The target is the polar-differentiation response regulator DivK from Sphingobacterium, possibly just one domain of it: MNKKIFICEDNIHVLNAIMDVLSVTGAELIAELDSTRALERMLTIRPDVLICDIEMPIVSGSELIRLIRKSEILNNVFVLGISASHNGKEASMLAGANAFIEKPFDICDFMAALPF

The starting binder is a 125-residue nanobody: QVQLVESGGGLVQTGGSLRLSCAASGRTFILYLMGWFRQAPGKEREFVSSINLNSGSTFYANSVKGRFTISRDNAKNTVYLQMNSLKAEDTAVYYCAADISRITTVDDPDYWYYWGQGTQVTVSS

Here is the predicted structure of the unmutated complex.
Amino acid sequence: MNKKIFICEDNIHVLNAIMDVLSVTGAELIAELDSTRALERMLTIRPDVLICDIEMPIVSGSELIRLIRKSEILNNVFVLGISASHNGKEASMLAGANAFIEKPFDICDFMAALPF
Amino acid sequence: QVQLVESGGGLVQTGGSLRLSCAASGRTFILYLMGWFRQAPGKEREFVSSINLNSGSTFYANSVKGRFTISRDNAKNTVYLQMNSLKAEDTAVYYCAADISRITTVDDPDYWYYWGQGTQVTVSS
């Protein structure tokens, strides 16, 4: 069984960089550019891991994380928050993230934060 | 935003051939995969074939392998499905799909990001 990683990031270049890093894991990678679609897609896909940018328009990453934690289906998903700001760490951890990485990130630090 | 438009469907006799086309427009540079699904009346949408837009690698459902060929036109953002040796059970609405991610579960329609409106293929005796 391969792990399913759902990556919610509104910047396509950052999203592709994350997917390139994760390609070595053998995980199923699912991309989402639009945070307003994320919850509904996750309820269907049921990922093992969410990688979530905090600064996203309309639905912020911390708001998405709170919604995930209230879900009976998704409340145990491992959540890695990512943000360009240090304030994003506090917001993501308070919302229920398991780990956090500040952008820009080192590949080794990124991989070490995942539950593999 | 990406739009997908299918064409080439129609009525054909058993043993015949059809070629479906799917033209992608809009932000097509973000696409990683394109493929075909089909849905017969009263059935679930099922995977037919896919092509990786970067590598050119192809994948086929067992029910169509050896009869159907997926291909692409690099210059036109267009994917084709050549359907040969058509059978009555190939009758369905054929949908083009496209995706922006490196999914490995290509046969699950829930993983695909963009969808066309579909084109009818009818195979009669």

Residues are numbered sequentially along each chain, not by an antibody scheme. All structures and outcomes here are computed predictions, and none was measured in an experiment.

The site spans the target's strand from E28 to E32 and the helices nearby, which carry I12, M19 and D20 on one side and R37, R41, T44 and I45 on the other. The nanobody reaches it mostly through CDR3, while its own I30, in CDR1, rests on the target's I12. Each trial mutates the baseline, meaning the best design so far, and is compared with it.

The first trial is Y111F. The binder's Y111 hydrogen bonds to the target's E28 and lies against the target's I30 and I45. The variant ranks higher and becomes the baseline. F111 has no hydroxyl to offer E28, and it sits against the target's K4 and I45. This pocket probably values a nonpolar ring more than that hydrogen bond.

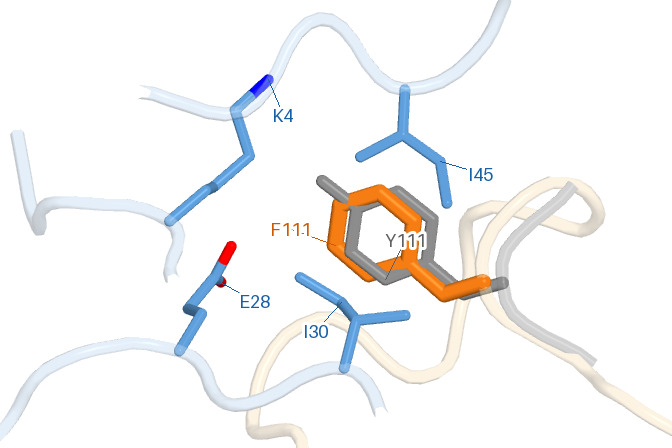
Y111F, with the old side chain in gray, the new one in orange and the target's K4, E28, I30 and I45 in blue. In every panel, a dashed line is a polar contact in that particular model; the discussion ignores those that don't recur across predictions.

Trial 2 pairs R102M with D110L. The binder's R102 forms a salt bridge with the target's D20 and leans on M19, while its D110 touches the target's T44. Predicted affinity is far lower, and the model cannot place the binder with confidence. Methionine cannot make the salt bridge, a plausible cause, but D110L may share the blame.

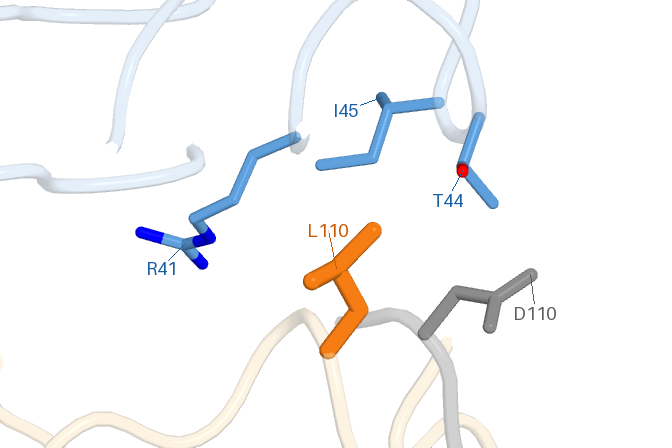
D110L beside the target's R41, T44 and I45.

Trial 3 tries Y113E. The binder's tyrosine lies against the target's E32, R37 and R41, hydrogen bonding to E32 and R37. This design ranks far lower, with no reliable docking. Glutamate might seem a good partner for arginines, but it gives up the ring's broad surface and probably brings negative charge close to E32.

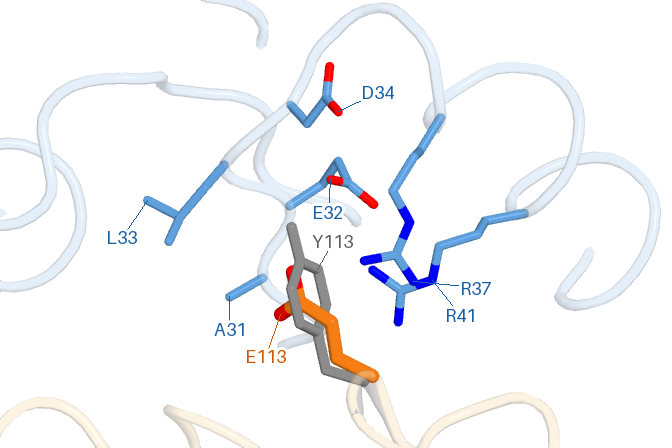
Y113E laid onto the earlier design's pose, near the target's E32, R37 and R41.

Trial 4 combines R102Y and D108N, replacing the binder's partner for D20 and an aspartate with no steady hold on the target. By the model, the result is much less likely to bind, and its position is uncertain. The lost salt bridge is the more obvious suspect, though the pair cannot be separated here.

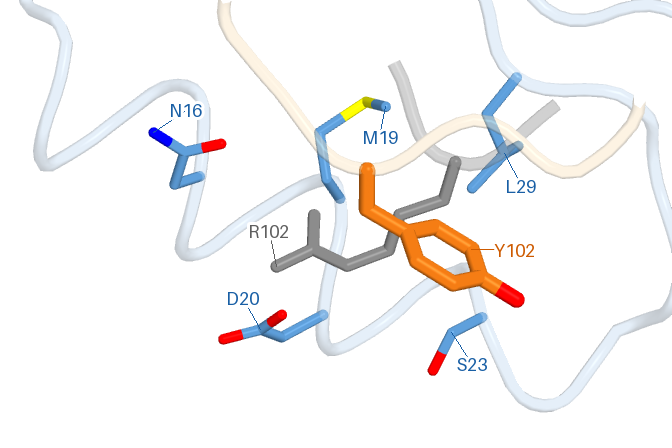
R102Y among the target's N16, M19, D20, S23 and L29.

In trial 5 the mutations are I100L and T105Y. The binder's I100 nestles against the target's A31 and L33, and its T105 hydrogen bonds to the target's E28. The ranking falls sharply, and no dependable complex emerges. Leucine branches differently from isoleucine and tyrosine is much bulkier than threonine, so either could spoil the fit.

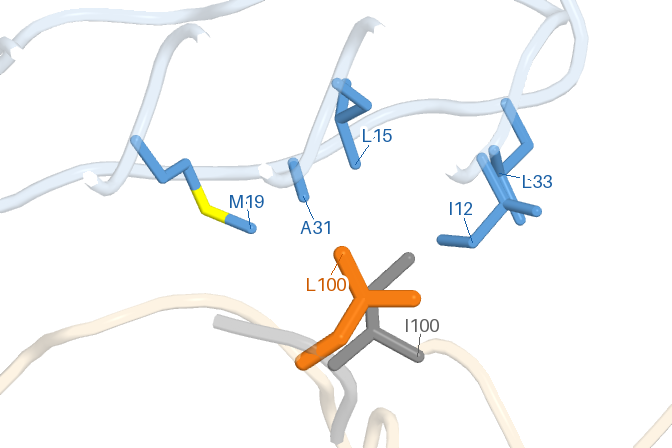
I100L near the target's I12, L15, M19, A31 and L33.

Trial 6 makes F111N, swapping the binder's ring that rests on the target's K4 and I45. Predicted affinity drops steeply, and the binding geometry is unresolved. A small polar amide presumably cannot cover the greasy surface that either tyrosine or phenylalanine does.

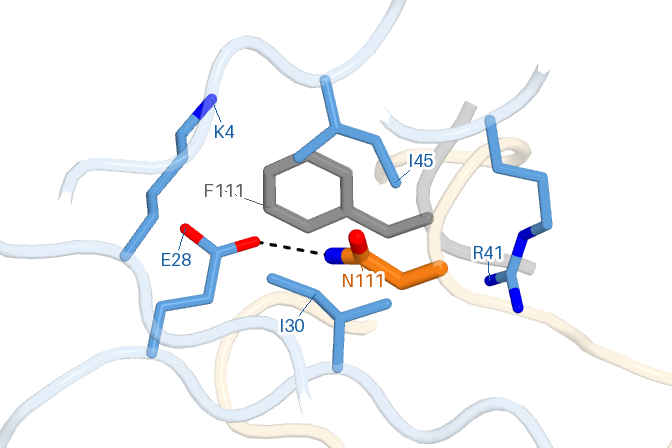
F111N with the target's K4, E28, I30, R41 and I45.

Trial 7 is R102W alone, again at the binder residue that meets M19 and D20. It ranks far below the baseline and has no trustworthy placement. Tryptophan offers plenty of surface for M19 but no charge for D20, which suggests that bulk cannot stand in for the salt bridge.

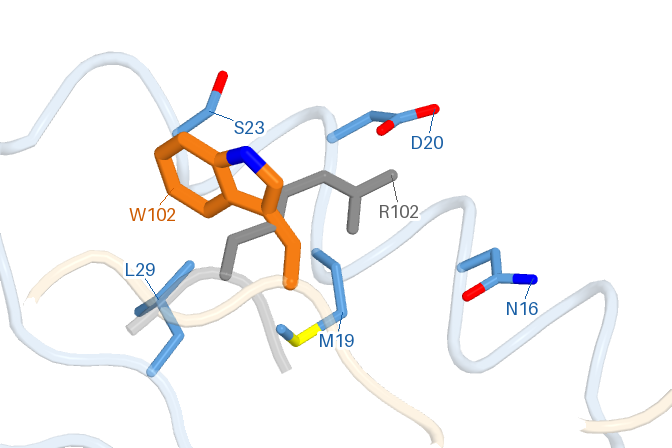
R102W by the target's N16, M19, D20, S23 and L29.

Trial 8 joins R102Y to F111L, altering both the binder's link to D20 and its contact with K4 and I45. The model finds this variant far less likely to bind and cannot settle where it sits. Leucine keeps position 111 nonpolar, but with the arginine also gone, we cannot tell whether it would serve.

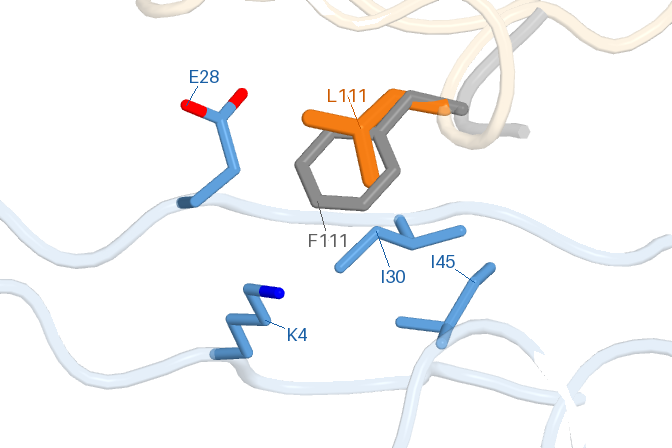
F111L next to the target's K4, E28, I30 and I45.

Trial 9 puts T105R at the binder threonine that hydrogen bonds to the target's E28. Predicted affinity is much lower, and the docking is uncertain. Although arginine complements glutamate in charge, it may be too long for a spot that a short hydroxyl side chain already reaches.

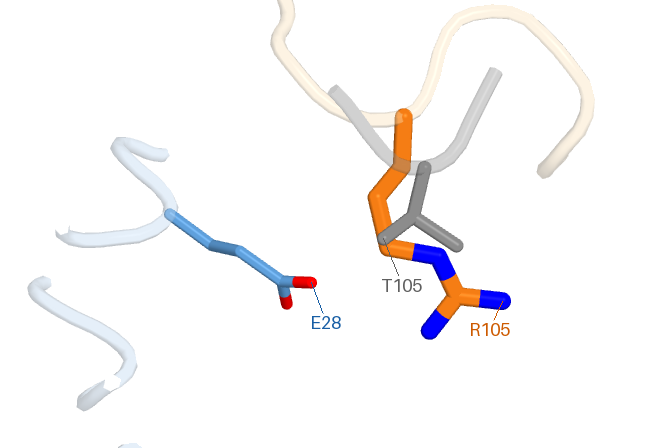
T105R and the target's E28.

Trial 10 tests I103F. The binder's I103 only grazes the target's L29 and I30. The variant ranks far higher and is the new baseline, carrying Y111F with it. F103 lies against the target's E28, and the rest of the loop adjusts. The binder's R102 now touches the target's L29 and forms a backbone-to-backbone hydrogen bond with it, and F111 uses its backbone to bond to the target's R41. Y113 loses its contact with E32 and its backbone bond to R37. The ring may help by seating the loop against the edge of the target's strand, so the gain could be largely indirect.

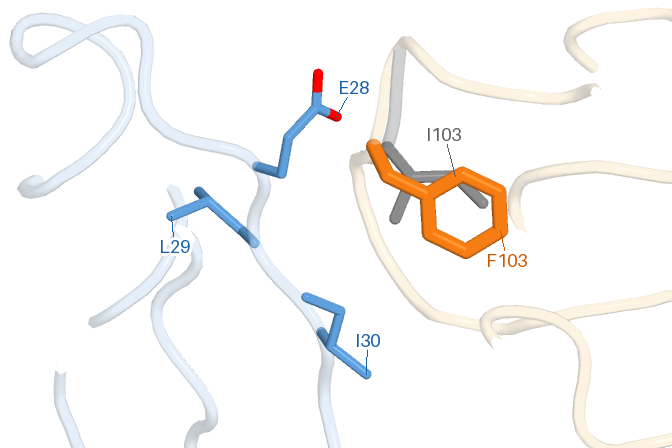
I103F alongside the target's E28, L29 and I30.

Trial 11 brings F103Y and T105S together. The binder's F103 rests on the target's E28, and T105 bonds to that glutamate through both side chain and backbone. The pair ranks much lower. Y103 sits in a different place, against the target's M19, D20, S23 and L29, and hydrogen bonds to D20, while S105 has no steady contact. The binder's S101 lets go of the target's I30 and A31, and R102 leaves M19, although Y113 regains its earlier contacts. Perhaps the new hydroxyl draws the ring toward D20 and unseats the loop, but neither mutation is tested alone.

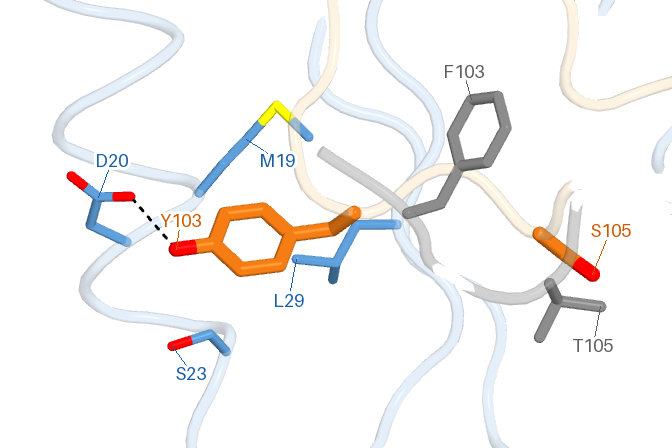
F103Y and T105S, with the old binder laid onto the new pose, near the target's M19, D20, S23 and L29.

Trial 12 is R102L. In this baseline, the binder's arginine bridges to D20, hydrogen bonds to N16, touches M19 and L29, and pairs its backbone with L29. With leucine, predicted affinity is far lower and the model finds no convincing arrangement. Leucine could suit the nonpolar neighbors, but its side chain has nothing for D20 or N16.

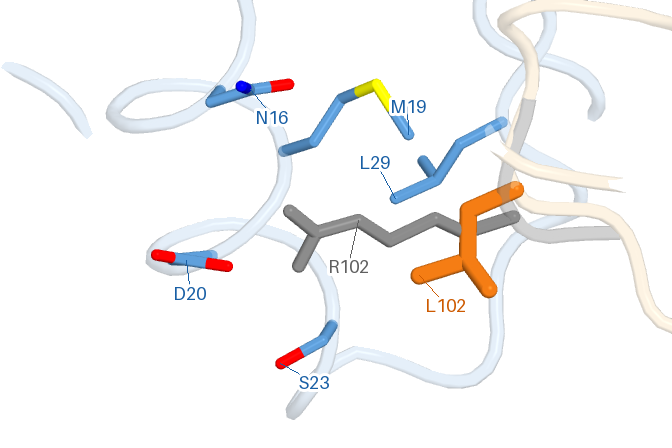
R102L facing the target's N16, M19, D20, S23 and L29.

Trial 13 turns to S101F. The binder's serine sits against the target's I30 and hydrogen bonds to the backbone of A31. The design is much less likely to bind, by the model, and cannot be placed reliably. Phenylalanine removes the hydroxyl and probably crowds a close approach to the strand.

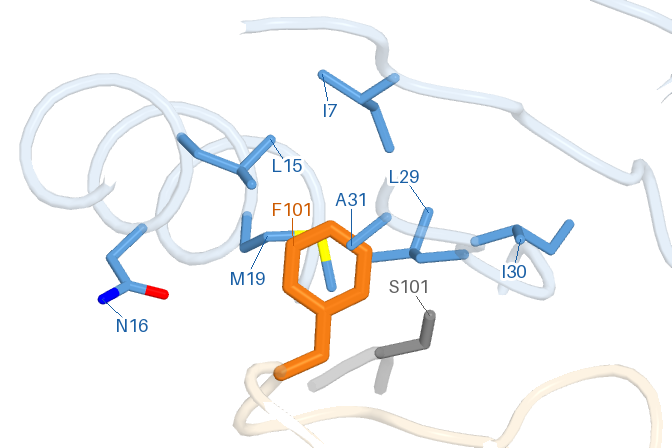
S101F amid the target's L15, M19, L29, I30 and A31.

Trial 14 tries R102F, replacing the binder's contact with N16, M19, D20 and L29. It ranks far lower, leaving the complex ill defined. As with tryptophan, an uncharged ring seems a poor substitute beside D20.

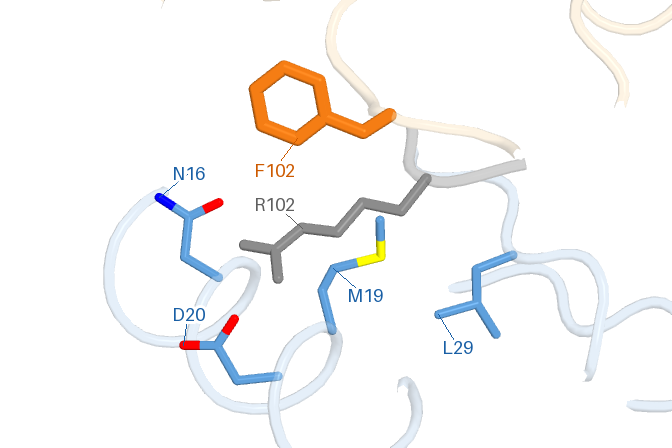
R102F with the target's N16, M19, D20 and L29.

Trial 15 puts R102N at the same arginine, with the same target neighbors. Predicted affinity falls a long way, and the binder's placement is doubtful. Asparagine can hydrogen bond, but it is short and neutral. Taken together, the variants here suggest a need for arginine's charge and reach.

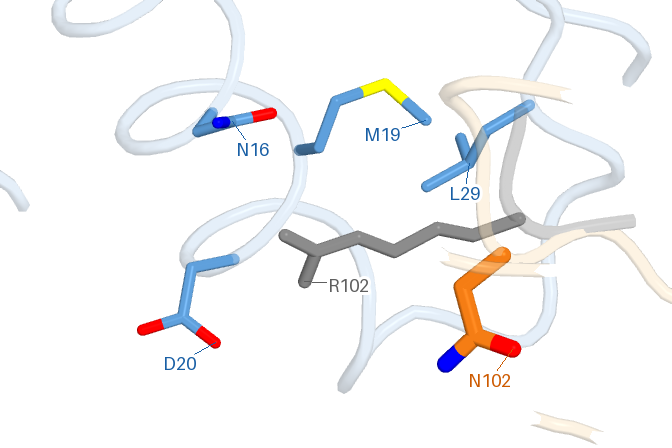
R102N near the target's N16, M19, D20 and L29.

Trial 16 combines T105S with D108N. The binder's T105 holds the target's E28 through side chain and backbone, and D108 makes no lasting contact. This design ranks higher and becomes the baseline. S105 keeps the same bonds and N108 still has no steady partner, so the contacts do not explain the gain, and neither mutation can take sole credit. Both appeared earlier in pairs that ranked far lower, which points suspicion toward their partners there, R102Y and F103Y.

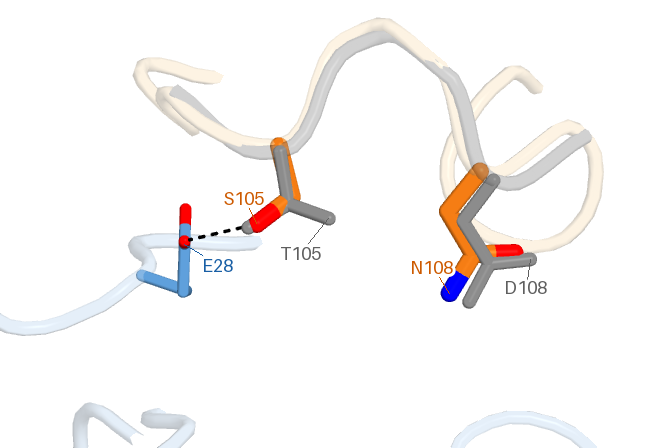
T105S and D108N, with the target's E28.

The best design overall is this one, which carries I103F, T105S, D108N and Y111F, ranks far higher than the start and has a confidently predicted interface: QVQLVESGGGLVQTGGSLRLSCAASGRTFILYLMGWFRQAPGKEREFVSSINLNSGSTFYANSVKGRFTISRDNAKNTVYLQMNSLKAEDTAVYYCAADISRFTSVDNPDFWYYWGQGTQVTVSS

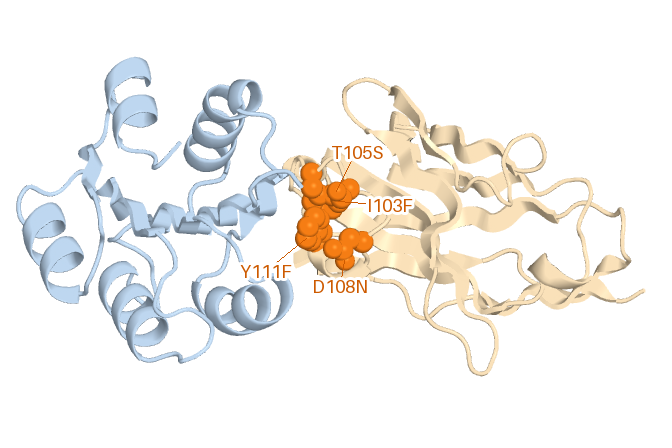
The final complex, with the target in pale blue, the binder in pale orange and the side chains that differ from the start as orange spheres.

For this target, the predictions favor a CDR3 fitted closely along the strand from E28 to A31. Keep arginine at binder position 102, where it reaches the target's D20 and N16, since every design without it ranks far lower. Keep small hydroxyl side chains at 101, for the backbone of A31, and at 105, where serine or threonine joins the binder's T104 in holding E28. Phenylalanine is favored at 103, against E28, and at 111, against the target's K4, E28, I30 and I45. Tyrosine suits 113, beside the target's R37 and R41. The binder's I30, D99, I100 and D110 also touch the target, but none is tested alone.

The predictions argue against bulky residues at 101 and 105, a small polar residue at 111 and, more tentatively, tyrosine at 103. They also warn against trading a good fit for an opposite charge, as with glutamate at 113 or arginine at 105.